Substitutions in a minibinder against an Oceanospirillaceae anti-sigma factor

The target is an anti-sigma factor from Oceanospirillaceae, or possibly one domain of it, and the binder is a helical miniprotein of 93 residues.

Target sequence: MLINADLAEPAIVRSDHYEWSPSPQKGVERMMLDRIGEEKARATTIVRYQEGSSFPLHPHPGGEEIFVLDGTFCDETGSFPKGTYIRNPPNSVHSPFCPDGATIFVKLRQMHDTENHFLRVDTLDPDNWVNHQNGRNECLLHQDEHEFVSLQILRPQSIFNAPVGALVEWLIIKGEVFFSGEVHAAGSWIRLPKGSLKQLMTKDQGSCFYQKVVKA

Starting binder: QPFDINEEFRKLSEEQQELALKYSAEYVEKLKKYKSKKEIFDFNVKFLMKIFKELGLDVPEKEIAEMLSNSKEHPRGAFLKVLFTFLLKLPIN

Folding the sequences together gives this model.
């Protein structure tokens, strides 16, 4: 299965054009954003879990990155409410469950095989945020030699530029942004290849978005 | 010492890991009927007894119940902790 599989091309999925598909697992729906493969896919997906969902112990051979968009995502180590960022390294195992349901942004099989640390970041904790002089707020989620992952908050009437030389991925979490003259509301996903211009704007309202910058 | 599921899973042989995955799948399916922590605890005791009997392990109910109640893990994590502890004790070969 190939969905937005060419990383050299821009990819955009608008929140008002979501196409939910059922997972083989009962009570699970997927909005596939990008995908290369079937069961062992490199994938970026919005996943929606019904109340009472529960999943057996399973490994993640290529790692798992999660941001909790709504509800509470749990496993045997804790309960992770909306705003929690999670990294589970390659070959980690867990048995997740969602007693009250959850919606997550998940990336599978995209971590380098040398990553071996578990990470949990509460993005609702103001101590995890840096205030920049231009009024932009930033929460560092993860950084290594391969990528820089953050949440960004832009005030109204702002311009934000991401590095042209990197692959950059945005998920709009709150509010809206303007990109290439078009509006992108919360839930919209944008991935831009190395070498493209990467400018977001805000107008009447600010915005919060996930950003991944993949270093060359 | 907190239970590190990943460290403990890696201690299991490949055959023991397959059993852990199999029993976790059965556990999750059967657990759908139960909601309260008490219901889950009672089920954990009974299901672990069933598992250990199937595997030829003679583990007293009282020992299972003590391990589960002494665990600081969520009841689902406590289940895995006890399961892994006794999977490691299976006769090898």
């Amino acid at each position: 299965m190939l969905i937005n599989a060419d990383l050299a091309e821009p990819a955009i999925v608008r929140s008002d054009h979501y196409e939910w598909s059922p997972s083989p697992q009962k009570g699970v729906e997927r909005m596939m954003l990008d995908r290369i493969g079937e069961e062992k896919a490199r994938a970026t997906t919005i996943v929606r879990y019904q109340e009472g969902s529960s999943f057996p112990l399973h490994p993640h051979p290529g790692g798992e990155e999660i941001f909790v968009l709504d509800g509470t995502f749990c496993d045997e180590t804790g309960s992770f409410p909306k705003g929690t960022y999670i990294r589970n390294p390659p070959n980690s195992v867990h048995s997740p469950f969602c007693p009250d349901g959850a919606t997550i942004f998940v990336k599978l099989r995209q971590m380098h095989d040398t990553e071996n640390h578990f990470l949990r970041v509460d993005t609702l904790d103001p101590d995890n945020w840096v205030n920049h002089q231009n009024g932009r707020n930033e929460c560092l989620l993860h950084q290594d030699e391969h990528e820089f992952v953050s949440l960004q908050i832009l005030r109204p009437q702002s311009i934000f530029n991401a590095p042209v030389g990197a692959l950059v991925e945005w998920l709009i979490i709150k509010g809206e942004v303007f990109f290439s003259g078009e509006v992108h509301a919360a839930g919209s996903w944008i991935r831009l290849p190395k070498g493209s211009l990467k400018q977001l704007m805000t107008k009447d309202q600010g915005s919060c978005f996930y950003q991944k910058v993949v270093k060359a | 010492q907190p239970f590190d599921i990943n460290e403990e899973f890696r201690k299991l042989s490949e055959e023991q890991q397959e059993l852990a995955l199999k029993y976790s799948a059965e556990y999750v399916e059967k657990l759908k009927k139960y909601k309260s922590k008490k219901e889950i605890f009672d089920f954990n005791v009974k299901f672990l007894m069933k598992i250990f009997k199937e595997l030829g392990l003679d583990v007293p109910e009282k020992e299972i119940a003590e391990m589960l109640s002494n665990s600081k893990e969520h009841p689902r994590g406590a289940f895995l902790k006890v399961l892994f502890t006794f999977l490691l004790k299976l006769p090898i070969n």

The site on the target is built from loops and strands, and includes the stretch from Ser54 to Pro59, the stretch from Ser92 to Phe97, and Glu76 and Phe118. The binder meets it with helices 1, 2 and 5 and the loop before helix 5. Nothing here comes from a measurement: every structure and effect is predicted. Each round is compared with the parent sequence, meaning the best design up to that point.

Round 1 makes V28Y in helix 2 and F84Y in helix 5. According to the prediction, the pair makes the binder far worse at holding the target. In the parent, Val28 rests on the target's Ser54, Phe55 and Pro56, and Phe84 on its Leu57. The variant has no reliable bound structure. Added bulk or a buried hydroxyl could be responsible, but the two effects can't be separated.

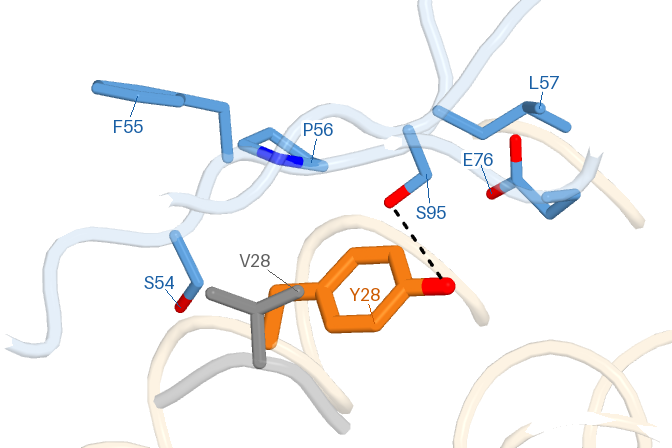
V28Y near target Ser54, Phe55, Pro56 and Leu57, with the old side chain gray, the new one orange and target residues blue. Dashes in these pictures mark polar contacts in a single prediction; the text goes by what most predictions agree on, which may be fewer bonds.

Round 2 makes P2R in the N-terminal loop. With it, the binder is expected to bind about as tightly. Pro2 has no consistent contact and the arginine only grazes the target's Thr77, which suggests a peripheral position. The parent stays.

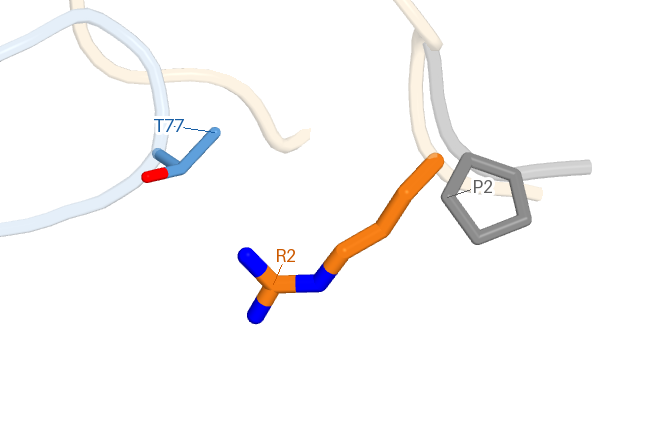
P2R beside target Thr77.

Round 3 combines F9L in helix 1 with F84W. According to the structural model, this greatly decreases binding. Both original phenylalanines lie against the target's Leu57, and Phe9 also meets its Val93. Shrinking one and enlarging the other may spoil that hydrophobic fit, though the variant can't be placed dependably enough to check.

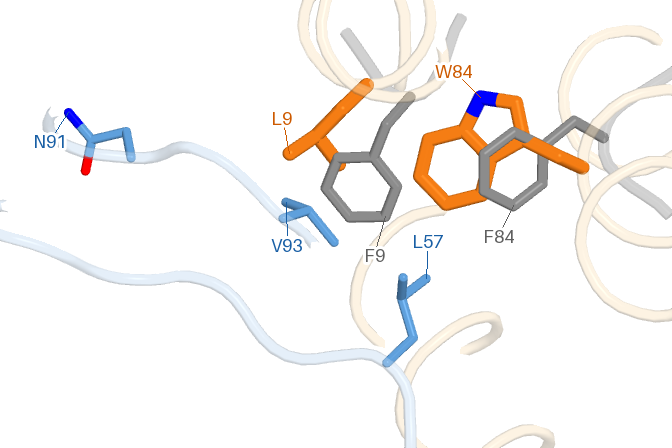
F9L and F84W with target Leu57, Asn91 and Val93.

Round 4 makes S24Q in helix 2, which is predicted to leave the binder much worse at holding the target. Ser24 sits against the target's Leu57 and hydrogen bonds to its backbone. With glutamine, no trustworthy complex emerges. A serine bonding to backbone implies a very close approach, so there is probably no room for a longer side chain.

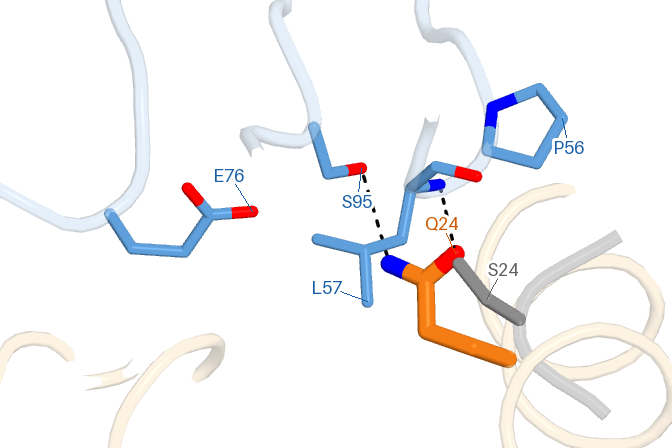
S24Q with target Pro56, Leu57, Glu76 and Ser95.

Round 5 pairs F9M with L21I in helix 2. With these, the binder is expected to bind less tightly. Met9 keeps the contacts with target Leu57 and Val93, but Ile21 only brushes Leu57, where Leu21 fits against it. Looser packing is a plausible cause, although either substitution could contribute.

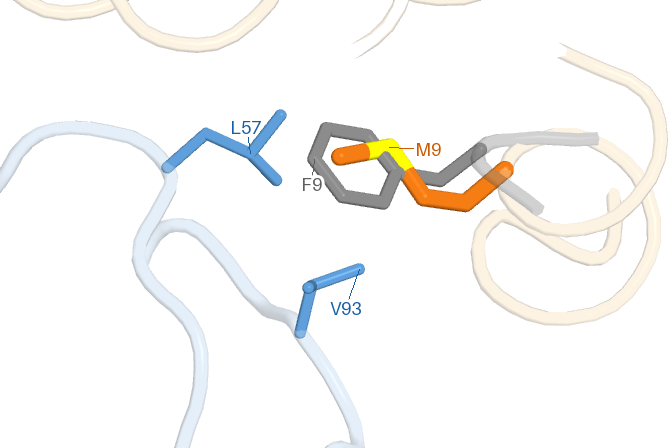
F9M with target Leu57 and Val93.

Round 6 makes R76Q in helix 5. According to the structural model, it greatly increases binding. The binder's Arg76 hydrogen bonds to target Ser54 and leans on Phe97. Glutamine keeps the Ser54 bond and adds bonds to the Ser95 side chain and the backbones of Phe55 and Ser95. Its shorter, neutral side chain can both donate and accept, which seems to suit the gap between these two target loops. This becomes the parent sequence.

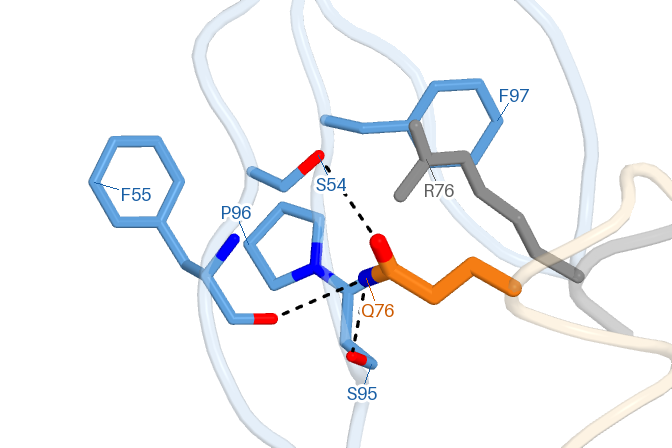
R76Q with target Ser54, Phe55, Ser95, Pro96 and Phe97.

Round 7 combines S24M and F84W. The prediction has the binder far worse at holding the target. Both positions face target Leu57, and methionine cannot make serine's side-chain hydrogen bond to the backbone there. No convincing bound arrangement is found. Crowding would fit the earlier rounds, but neither substitution is isolated.

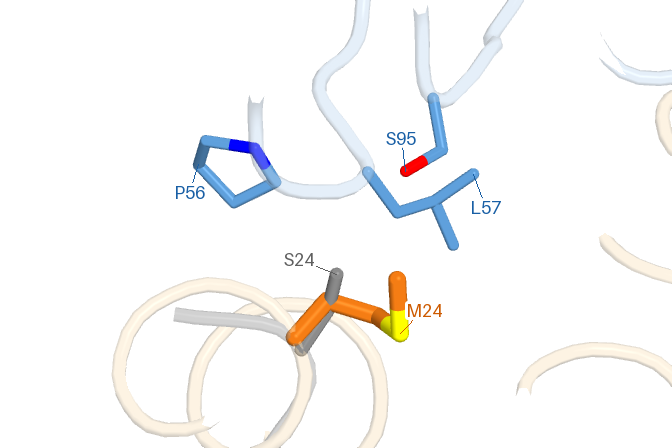
S24M with target Pro56, Leu57 and Ser95.

Round 8 makes G77V in helix 5, and the binder is expected to bind more tightly. Gly77 hardly reaches the target's Glu76, whereas valine nestles against both that residue and Phe97. The binder's neighboring Gln76 also gains a bond to the backbone of target Pro96. Valine apparently fills space that glycine leaves empty, and it is carried forward.

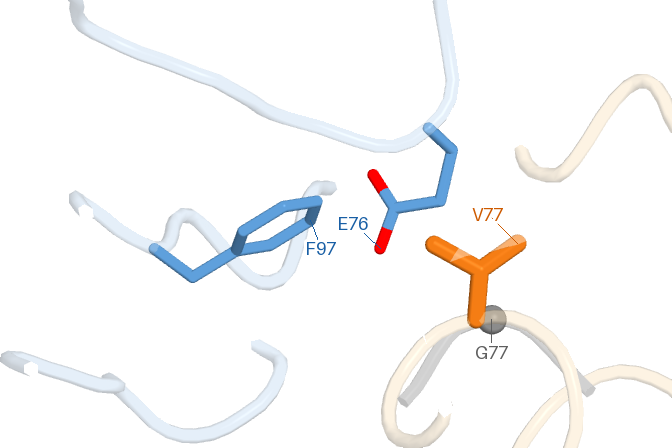
G77V with target Glu76 and Phe97.

Round 9 makes A20L in helix 2, which decreases binding in the structural model. Ala20 just skims target Leu57, while leucine presses against it. The binder's Leu21 picks up target Pro59, but its Phe84 loses Leu57. The extra bulk seems to displace an existing contact in an already well-filled cluster.

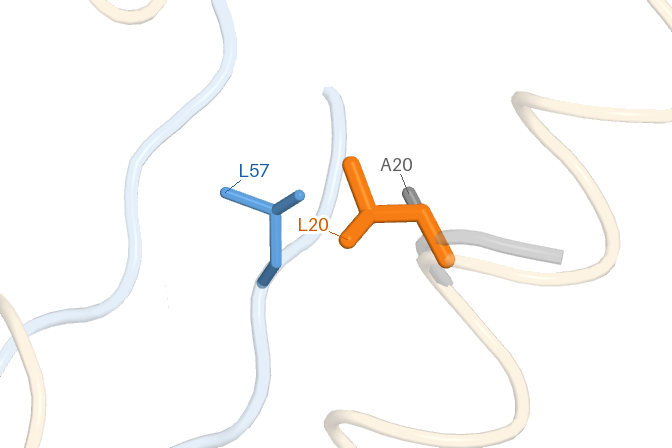
A20L beside target Leu57.

Round 10 makes I5L in helix 1. According to the prediction, it makes the binder worse at holding the target. Ile5 touches target Leu57 and Glu76. Leucine keeps both and adds Val93 and His94, and the binder's Asn6 gains packing on Val93. These contacts don't explain the decline, and they show that touching more residues need not help.

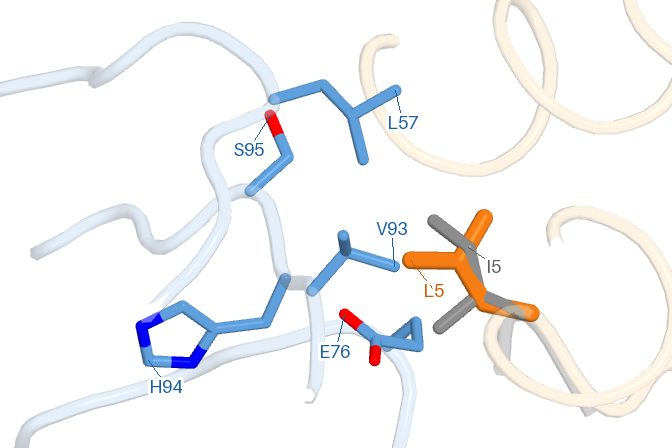
I5L with target Leu57, Glu76, Val93, His94 and Ser95.

Round 11 makes Q76E. With it, the binder is expected to bind far less tightly. Glutamate keeps the bond to target Ser54 and the contact with Phe97, but loses the bonds to the Ser95 side chain and the backbones of Phe55, Ser95 and Pro96. The two side chains are nearly the same shape, so the likely problem is chemical: a carboxylate cannot donate to backbone carbonyls, and its charge is costly to bury.

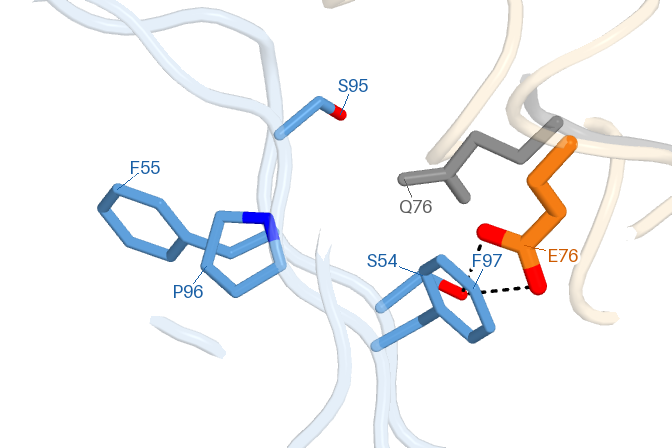
Q76E with target Ser54, Phe55, Ser95, Pro96 and Phe97.

Round 12 makes V28R. According to the structural model, it decreases binding. Arginine keeps valine's contacts with target Ser54, Phe55 and Pro56, and adds hydrogen bonds to Ser95 and the Phe55 backbone. However, the binder's Gln76 loses its bonds to Ser54 and Phe55, and its Ser24 comes away from Pro56. The arginine appears to compete with the glutamine for the same partners.

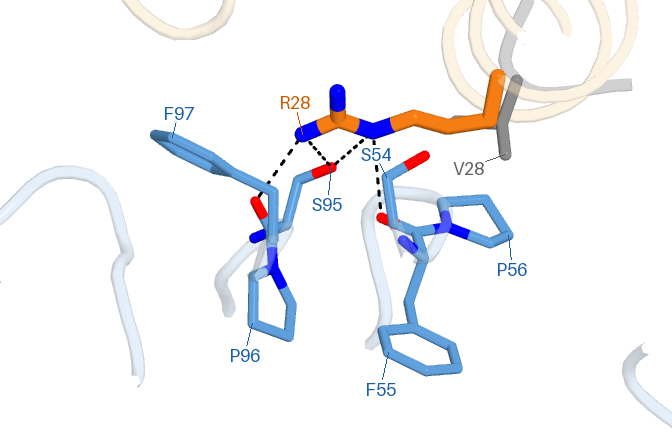
V28R with target Ser54, Phe55, Pro56, Ser95 and Phe97.

Round 13 makes N6Y in helix 1, predicted to make the binder worse at holding the target. Asn6 lies against target Ser92 and Phe118 and hydrogen bonds to the backbone of Val93. Tyrosine keeps the packing and reaches Asn91, but gives up the bond, which is probably worth more than the added surface.

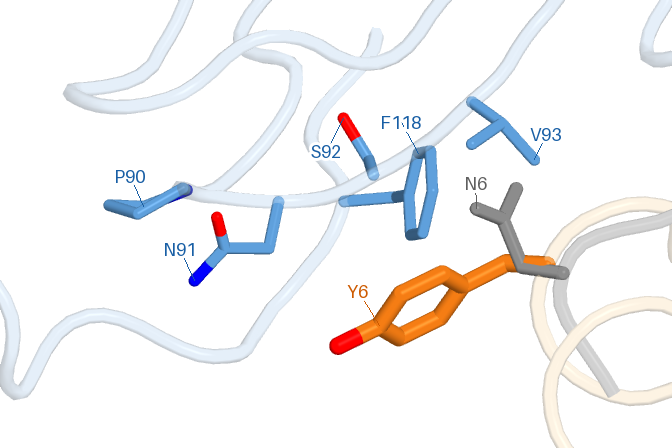
N6Y with target Asn91, Ser92, Val93 and Phe118.

Round 14 makes H74Q in the loop before helix 5. With it, the binder is expected to bind much less tightly. Both side chains touch target Phe97, so the visible changes are elsewhere. The binder's Gln76 loses its bonds to target Ser54 and Phe55, and Ala25 takes over from Ser24 against target Pro56. This suggests that histidine helps position the surrounding interface.

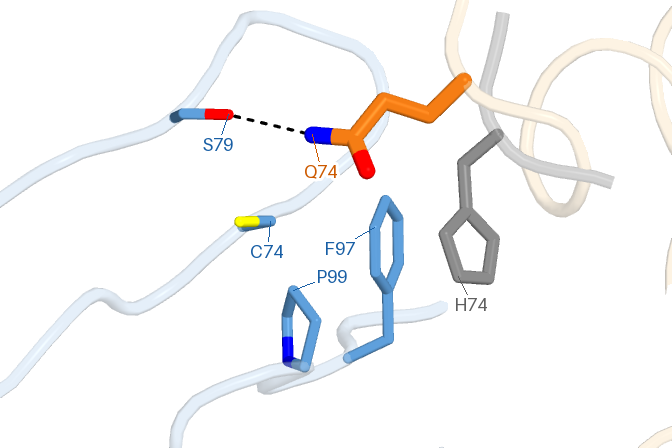
H74Q with target Cys74, Ser79, Phe97 and Pro99.

Round 15 makes H74P, which the structural model says decreases binding. Proline also meets target Phe97, with the same lost Gln76 bonds and the same shift at target Pro56. That supports a positioning role for histidine, though the contacts don't say why proline costs less than glutamine.

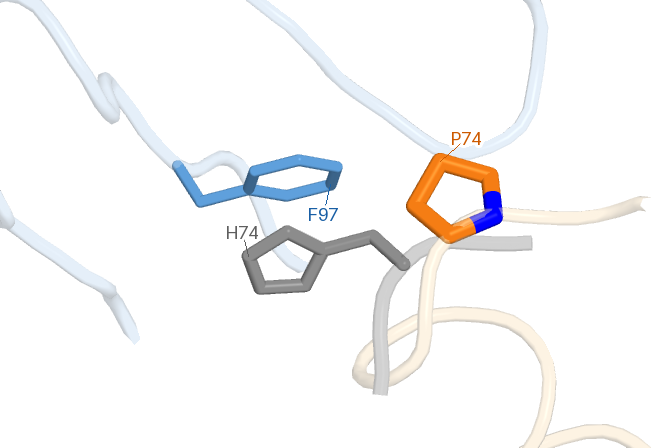
H74P beside target Phe97.

Round 16 combines I5V and F9W in helix 1. According to the prediction, the pair makes the binder better at holding the target. Val5 keeps target Glu76 but gives up Leu57, while Trp9 covers Leu57 and Val93 as phenylalanine does. The smaller residue may make room for the larger ring one helical turn away, but neither can be credited alone. Both enter the parent sequence.

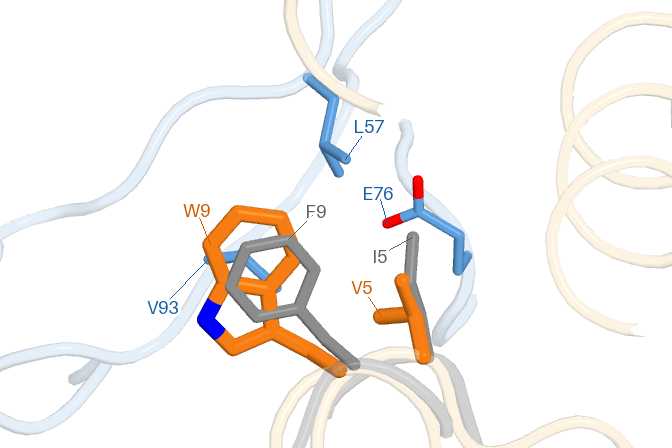
I5V and F9W with target Leu57, Glu76 and Val93.

Round 17 combines V5I and H74P. With these, the binder is expected to bind less tightly. Ile5 adds target Val93 to its contact with Glu76, and Pro74 stays on Phe97. The binder's Gln76 loses its bonds to target Ser54 and the backbones of Phe55 and Ser95. This resembles H74P alone, so proline is the likelier cause and the effect of isoleucine remains open.

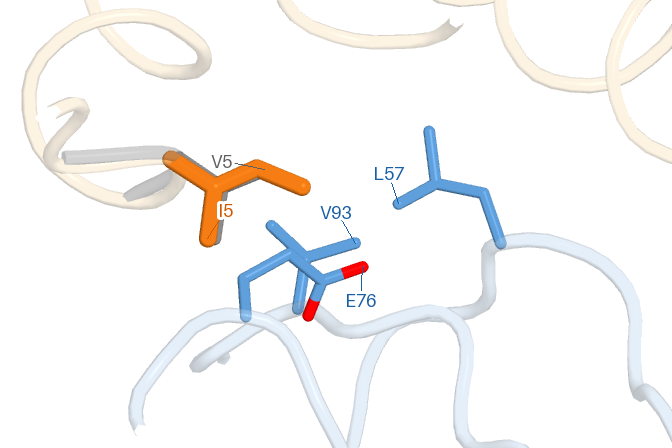
V5I with target Leu57, Glu76 and Val93.

The best design overall is the one from round 16, carrying I5V, F9W, R76Q and G77V. Its interface is modelled with confidence, and it is predicted to bind far better than the starting binder.

Final binder: QPFDVNEEWRKLSEEQQELALKYSAEYVEKLKKYKSKKEIFDFNVKFLMKIFKELGLDVPEKEIAEMLSNSKEHPQVAFLKVLFTFLLKLPIN

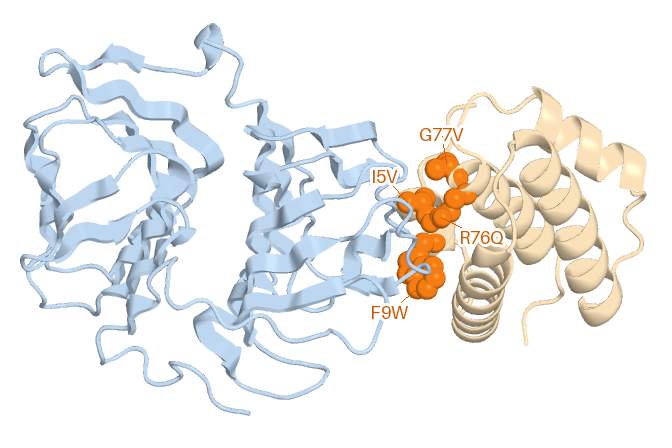
The final complex, with the target pale blue, the binder pale orange and side chains that differ from the start as orange spheres.

The predictions favor a snug cluster around the target's Leu57, made by the binder's Trp9, Leu21, Ser24 and Phe84. Position 9 does well with a large aromatic when paired with valine at 5, while positions 20 and 24 do best left small, with serine at 24 bonding to the target backbone. Phenylalanine is the safest choice at 84, although its replacements appear only in pairs.

On the polar side, the predictions favor a neutral amide at binder position 76, bridging target Ser54, Phe55 and Ser95, and asparagine at 6 for the backbone of target Val93. The binder's His74 and Val77 sit against target Phe97, and its compact Val28 covers target Ser54 to Pro56. The things to avoid are a charge at 76, replacing His74, extra bulk at 20 or 24, and new contacts that come at the expense of established hydrogen bonds.